# Substitutions in a minibinder for meiosis-specific nuclear structural protein 1

The target is meiosis-specific nuclear structural protein 1 from Leotiomycetes, possibly a single domain of it, and the binder has 67 residues.

Target: MAGRGTRTAKMLEYERQAEEREREIEVMNEERNRMVEELIKIQREQDRIAQEEYEISQYYEAEALRHAEEVRIHQVRRHQERIRDHEARLRDHEATSEAFAKIIAMPAKQTRDRQVSFQASLGNRLVGRENDPGQGG

Starting design: ETLREADKKQVALIIKLKAAAKRQIDFLEKNSGGDGDPETQAKIKALKDFSEILSRKKERLEKRLAR

Predicted structure:
């Protein structure tokens, strides 16, 4: 029985086609969204791995910097040792120069007597058992 | 090597996603009548923008893979 609210067959088919198009769009959206979710999952795992590799790289860079600092400290220590050795040589040169100046200024007789004593002492050192003195400080 | 495999998988997914987006755009354009309502045109624009973003991501991934 046709009521006042009954739609034509043409209108019913139009509505059916519209519902089918909406259903097709929903299926397409669901398929797309699944692929987007998979892409996001892969990207998150990739980011996690890359962060781990970055942190490992940072560790080795810090280790390399620490090793380089150790080398620098060693080089500074060696340089300071060379400076101390040079200063010791200068002090020895000054002391030696003073001693030679005193010898040159001595009267001939007195200088001759000291020279004989020095050579006798040197000969005894070669024969005697001289222990190494402690270090100069 | 694991990162490289992940890059390859992403490129493959992007190709499929761009194809899916194009199918949706074609469907909407065919069923909207050209001068379609603003809501349908906004959907088409969003899908085109999405596809462009995917193209840029694909290009970056391919550059990484070439190294």
């Amino acid at each position: 029985m046709a009521g006042r609210g009954t739609r034509t067959a043409k209108m019913l088919e139009y509505e059916r086609q519209a519902e089918e198009r909406e259903r097709e769009i929903e299926v397409m959206n669901e398929e797309r969204n699944r692929m987007v979710e998979e892409l996001i999952k892969i990207q998150r795992e990739q980011d996690r791995i890359a962060q781990e590799e970055y942190e490992i790289s940072q560790y080795y860079e810090a280790e390399a910097l620490r090793h380089a600092e150790e080398v620098r400290i060693h080089q500074v220590r060696r340089h300071q040792e060379r400076i101390r050795d040079h200063e010791a040589r200068l002090r020895d040169h000054e002391a030696t120069s003073e001693a030679f100046a005193k010898i040159i200024a001595m009267p001939a007789k007195q200088t001759r007597d000291r020279q004989v004593s020095f050579q006798a002492s040197l000969g005894n050192r070669l024969v005697g058992r001289e222990n190494d003195p402690g270090q100069g400080g | 090597e694991t990162l490289r495999e992940a890059d390859k998988k992403q490129v493959a997914l992007i190709i499929k996603l761009k194809a899916a987006a194009k199918r949706q755009i074609d469907f909407l354009e065919k069923n909207s009548g050209g001068d379609g309502d603003p809501e349908t045109q906004a959907k088409i624009k969003a899908l085109k923008d999405f596809s462009e973003i995917l193209s840029r991501k694909k290009e970056r991934l391919e550059k990484r893979l070439a190294r």

The starting design lays its first helix along a helical stretch of the target. Binder L3, A6, D7 and Q10 gather around target Q46, while binder L13 and L17 cover a largely hydrophobic patch containing target M35, V36 and L39. Further along, binder Q24 hydrogen-bonds to target N29 and R32, and binder F27 rests against target R21, E24, I25 and M28. From the second helix, binder F50 touches target R32 and V36, and binder K57 hydrogen-bonds to target Q43.

All structures and binding effects here come from computational prediction, not from measurement. Each variant modifies the running best, initially the starting design, and is compared with it.

## D to Y at position 7 and Q to M at position 24

Once these substitutions are introduced, the predicted interaction weakens sharply. Binder D7 had hydrogen-bonded to target Q46, and binder Q24 to target N29 and R32. The variant cannot be placed reliably on the target, so its contacts are unknown. Losing polar anchors at both ends of the helix is a plausible cause.

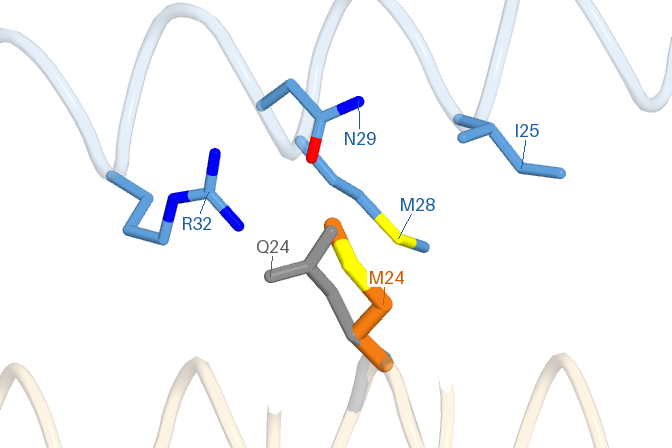
Q to M at binder position 24 near target I25, M28, N29 and R32, with the old side chain gray, the new one orange and target residues blue. Here and below, any dashes link polar atoms that lie close in one sampled model; the text goes by what most predictions agree on, which may be fewer bonds.

## A to L at position 6 and T to A at position 40

The computed call for this pair is a gain in binding. Binder A6 reached only target Q46, whereas leucine also covers target I42 and E45, probably burying more nonpolar surface. Binder position 40, in the second helix, makes no lasting contact either way, although an indirect contribution remains possible. Both substitutions enter the running best.

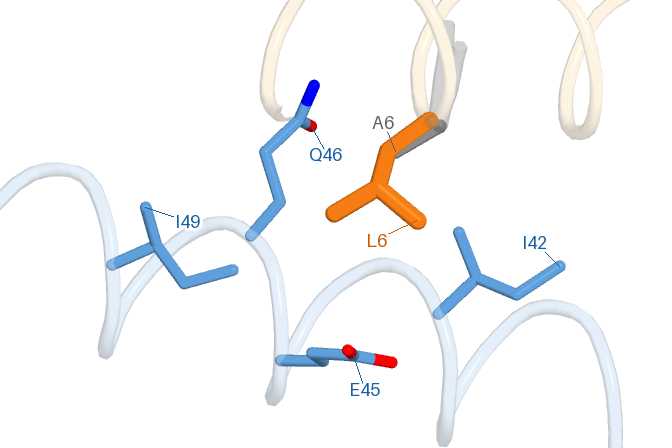
A to L at binder position 6, with target I42, E45, Q46 and I49.

## L to Y at position 13 and A to Y at position 20

The predicted change in binding is a large decrease. Binder Y13 adds target I42 to the leucine's contacts with target M35, E38 and L39. Binder Y20, replacing an alanine that grazed target M35, lies against target M28 and R32 and hydrogen-bonds to N29. However, binder Q24 loses both hydrogen bonds, suggesting that the added bulk displaces a better arrangement.

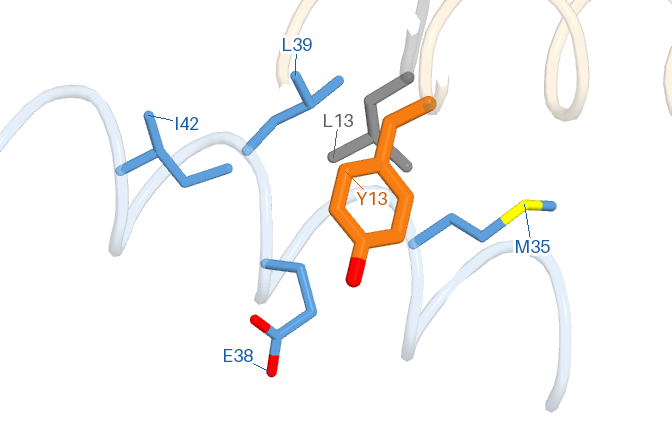
L to Y at binder position 13, with target M35, E38, L39 and I42.

## I to L at position 14 and A to V at position 20

This variant is expected to bind about as well as the running best, which is retained. Binder L14 meets target L39 more fully than isoleucine did, and binder V20 reaches target E31, R32 and M35. Modest enlargement seems tolerated here, but the extra contact brings no evident benefit.

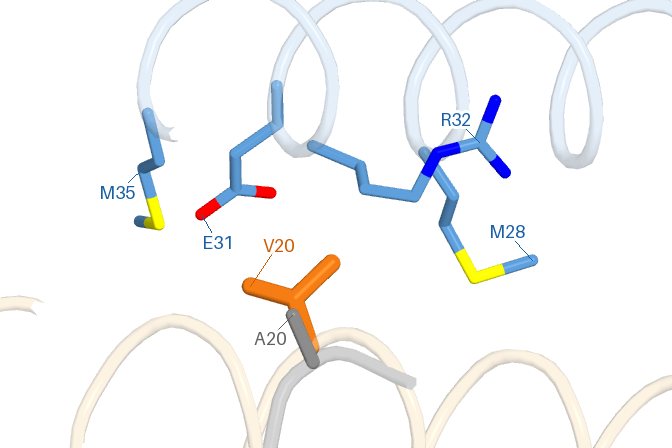
A to V at binder position 20, with target M28, E31, R32 and M35.

## L to R at position 3 and Q to S at position 24

In modelled binding, this variant underperforms the running best. Binder R3 forms a salt bridge with target E53, giving up the leucine's packing against target Q46, I49 and A50 and its backbone hydrogen bond to Q46. Binder S24 appears too short to hydrogen-bond to target N29 and R32. The new charge pair evidently fails to offset these losses.

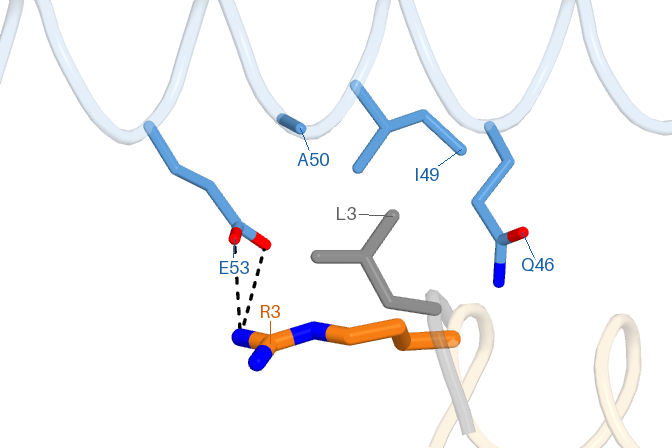
L to R at binder position 3, with target Q46, I49, A50 and E53.

## Q to Y at position 10 and L to F at position 17

Upon these substitutions, the complex is predicted to form less readily. Binder Y10 still covers target L39 and I42 but lacks the glutamine's hydrogen bond to target Q46. Binder F17 keeps the leucine's partners, target R32, M35 and V36. Hydrogen bonds from binder Q24 to target R32 and from the binder L3 backbone to target Q46 also disappear, so the rings may shift the helix.

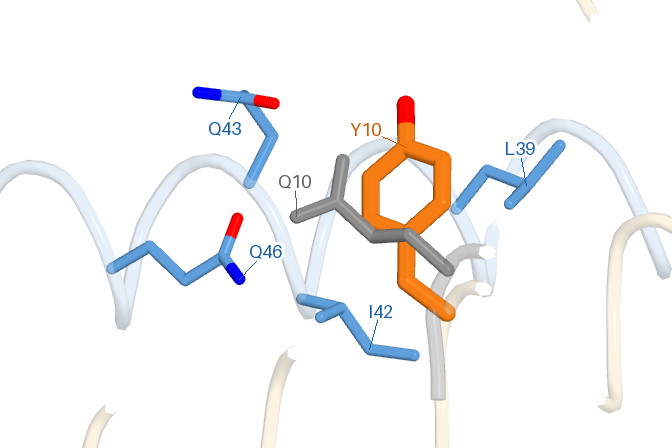
Q to Y at binder position 10, with target L39, I42, Q43 and Q46.

## D to A at position 7 and K to N at position 57

With this pair in place, the computed interaction weakens. Binder A7 cannot make the aspartate's hydrogen bond to target Q46, and binder N57 falls short of target Q43, which the lysine reached. The binder L3 backbone bond is lost too. The combined loss of polar contacts probably matters, but the substitutions cannot be weighed separately.

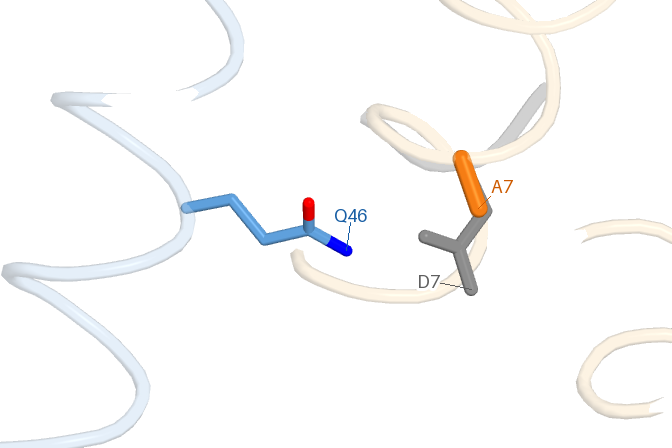
D to A at binder position 7, with target Q46.

## F to M at position 27 and L to F at position 28

The prediction for this pair is no appreciable change in binding. Binder M27 keeps target I25 and M28 but releases target R21 and E24, while binder F28 meets target I25 more closely than leucine did. A salt bridge from binder R23 to target E31 disappears. Preserving hydrophobic cover may be enough here, and the running best stands.

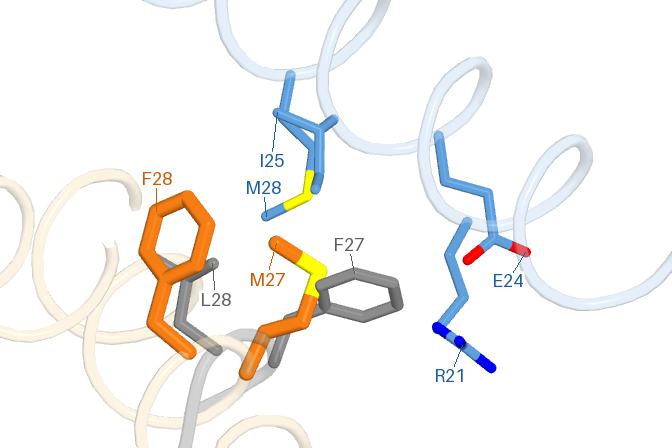
F to M at binder position 27 and L to F at position 28, with target R21, E24, I25 and M28.

## Q to A at position 10 and A to L at position 21

The computed effect on binding is an increase. Binder L21 lies against target R32, which alanine did not engage, and binder I14 settles onto target L39. Binder A10 only brushes target L39, I42 and Q46, and both the glutamine's hydrogen bond and that of the binder L3 backbone to target Q46 are lost. The gain may reflect new packing against the arginine's aliphatic stem, relief of crowding at position 10, or both. The pair is carried forward.

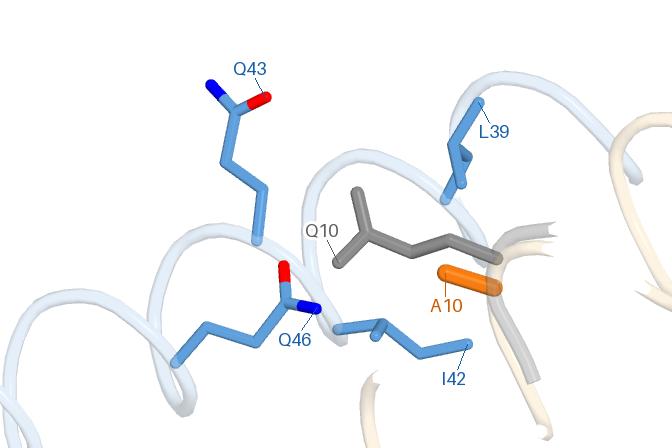
Q to A at binder position 10, with target L39, I42, Q43 and Q46.

## R to K at position 56 and K to A at position 63

This variant should bind much as the running best does, according to the prediction, and is not adopted. Both positions lie in the binder's second helix and have no persistent target contact before or after, consistent with the neutral result.

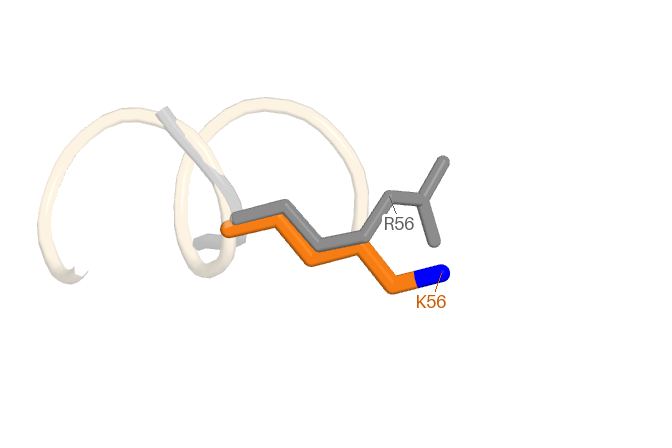
R to K at binder position 56, with no target residue near enough to draw.

## L to I at position 17 and L to P at position 21

Predicted binding falls far below that of the running best. Binder I17 trades target R32 for L39, and binder P21 abandons target R32. Binder Q24 also loses its hydrogen bond to that arginine, and binder F27 loses target E24 and M28. Proline lacks the amide hydrogen needed within a helix, so distortion is a likely explanation.

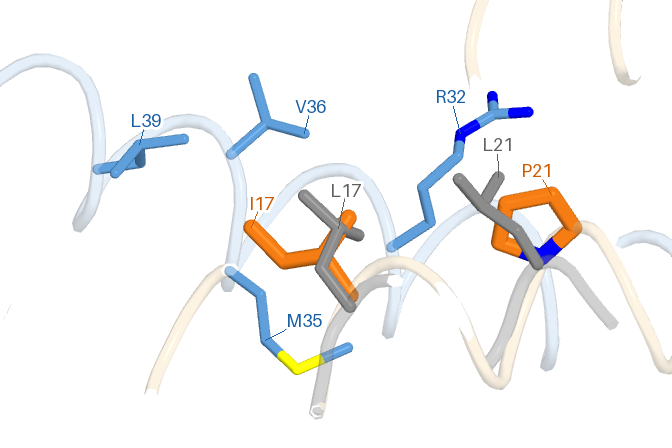
L to I at binder position 17 and L to P at position 21, with target R32, M35, V36 and L39.

## L to F at position 3 and F to Y at position 27

After these substitutions, the modelled complex forms about as readily as before, leaving the running best in place. Binder F3 regains the backbone hydrogen bond to target Q46 and adds target I49. Binder Y27 keeps target E24, I25 and M28 but loses R21. Both peripheral sites seem to accommodate aromatic rings.

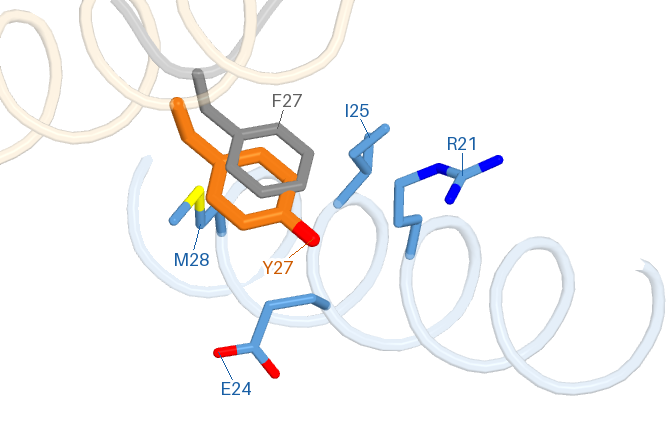
F to Y at binder position 27, with target R21, E24, I25 and M28.

## L to I at position 21 and L to F at position 28

With these substitutions, the predicted interaction persists essentially unaltered, and neither is kept. Binder I21 still lies against target R32, and binder F28 against target I25. Nonpolar character may matter more at these positions than exact shape.

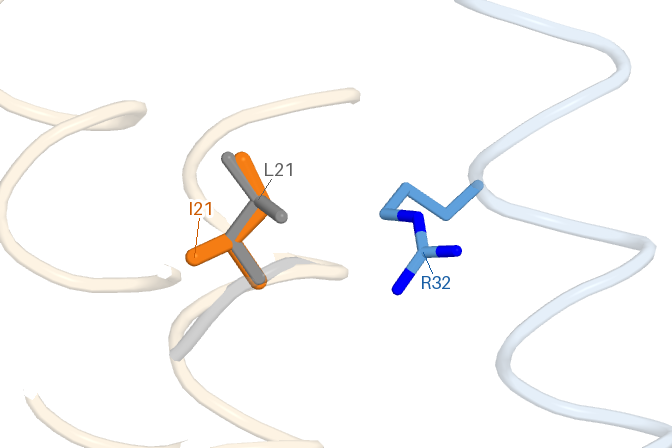
L to I at binder position 21, with target R32.

## Q to D at position 24 and F to S at position 27

The computed call for this variant is a loss of binding. Binder D24 still touches target M28 but makes neither of the glutamine's hydrogen bonds, even though its charge could complement target R32. Binder S27 loses all the phenylalanine's contacts. Both side chains are probably too short, and serine offers little hydrophobic surface.

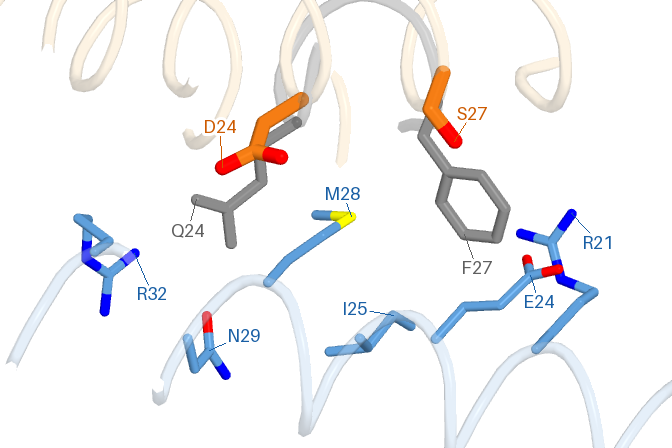
Q to D at binder position 24 and F to S at position 27, with target R21, E24, I25, M28, N29 and R32.

## L to I at position 13 and L to I at position 61

The predicted change in binding is negligible, so the running best remains. Binder I13 preserves the contacts with target M35, E38 and L39, while binder I61 loses a marginal contact with target Q46. The hydrogen bond from binder K57 to target Q43 vanishes, suggesting that it is dispensable by itself.

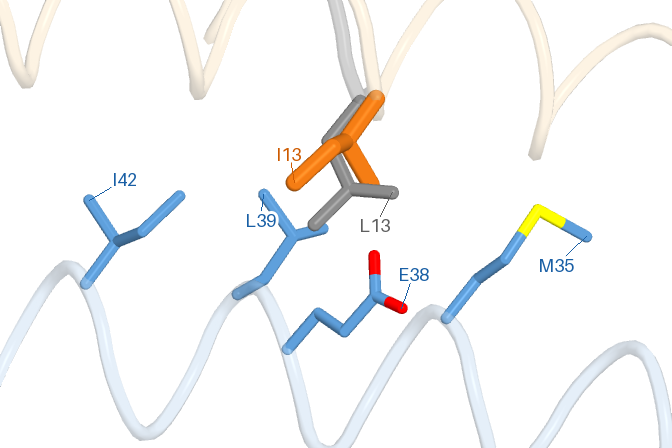
L to I at binder position 13, with target M35, E38, L39 and I42.

## L to A at position 13 and L to F at position 47

This variant is expected to bind about equally well and is not carried forward. Binder A13 gives up the leucine's packing and only skims target L39 and I42, but binder K16 and A20 now meet target M35, perhaps compensating. Binder position 47 remains at the fringe of target R32.

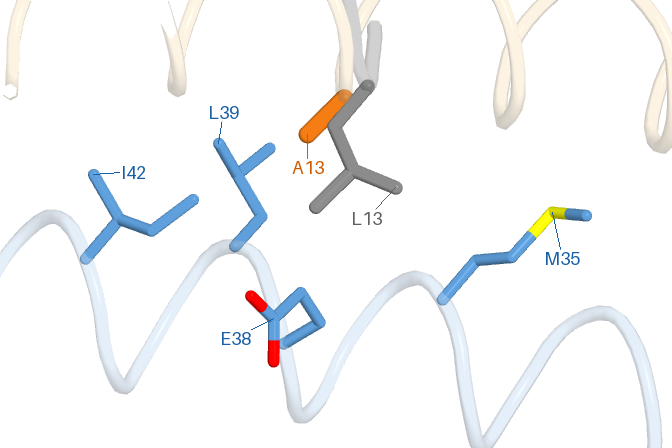
L to A at binder position 13, with target M35, E38, L39 and I42.

## K to Q at position 9 and L to I at position 17

Modelled binding parallels that of the running best, which stays. Binder position 9 only grazes target I42 with either residue. Binder I17 again holds target M35 and V36 while exchanging R32 for L39. Its tolerance here points to proline as the main cause of the earlier large loss.

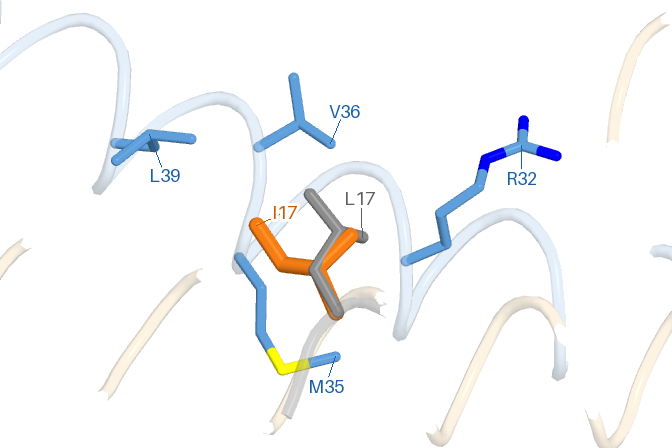
L to I at binder position 17, with target R32, M35, V36 and L39.

## L to N at position 17 and L to F at position 54

Upon these substitutions, the complex is predicted to form far less readily. Binder N17 retains only target M35. Binder F54 gains fuller contact with target L39, but binder F50 loses target V36 and binder K57 its hydrogen bond to target Q43. A polar amide probably suits this hydrophobic patch poorly, though the new ring may also disturb the second helix.

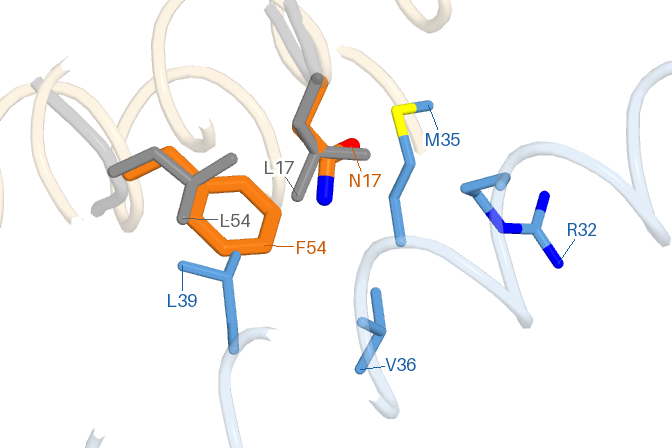
L to N at binder position 17 and L to F at position 54, with target R32, M35, V36 and L39.

## The best design and what the target favors

The best design carries A to L at position 6, Q to A at position 10, A to L at position 21 and T to A at position 40. It is predicted to bind far better than the starting design, with a confidently modelled interface.

Final design: ETLRELDKKAVALIIKLKAALKRQIDFLEKNSGGDGDPEAQAKIKALKDFSEILSRKKERLEKRLAR

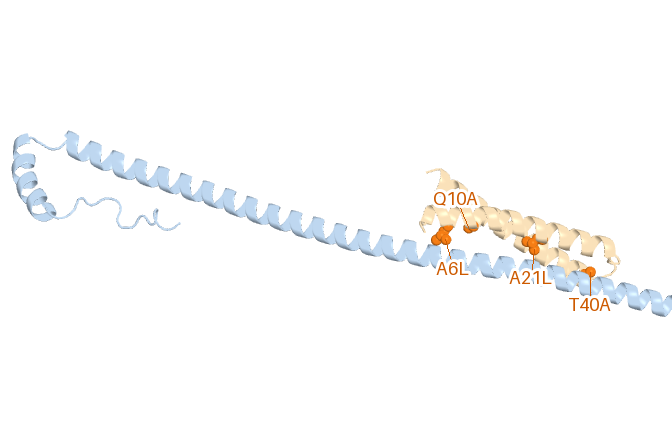
The final complex, with the target pale blue, the binder pale orange and side chains that differ from the start as orange spheres.

The predictions favor an unbroken helix with medium-sized nonpolar side chains facing the target: leucine at binder position 6 against target I42, E45 and Q46, leucine or isoleucine at 17 against target M35 and V36, and either of these at 21 against target R32. Binder position 27 suits a large hydrophobic residue over target I25 and M28. Alanine suffices at binder position 10, and position 13 accepts leucine, isoleucine or alanine.

Among polar residues, the predictions favor keeping binder Q24 for target N29 and R32, and binder D7 for target Q46. Every variant replacing either fares worse, although always alongside a second substitution. They disfavor proline within the contact helix, small polar residues at binder positions 17 and 27, and paired aromatic substitutions in the middle of the binding face, where extra contacts can come at the expense of the hydrogen bonds made by binder Q24.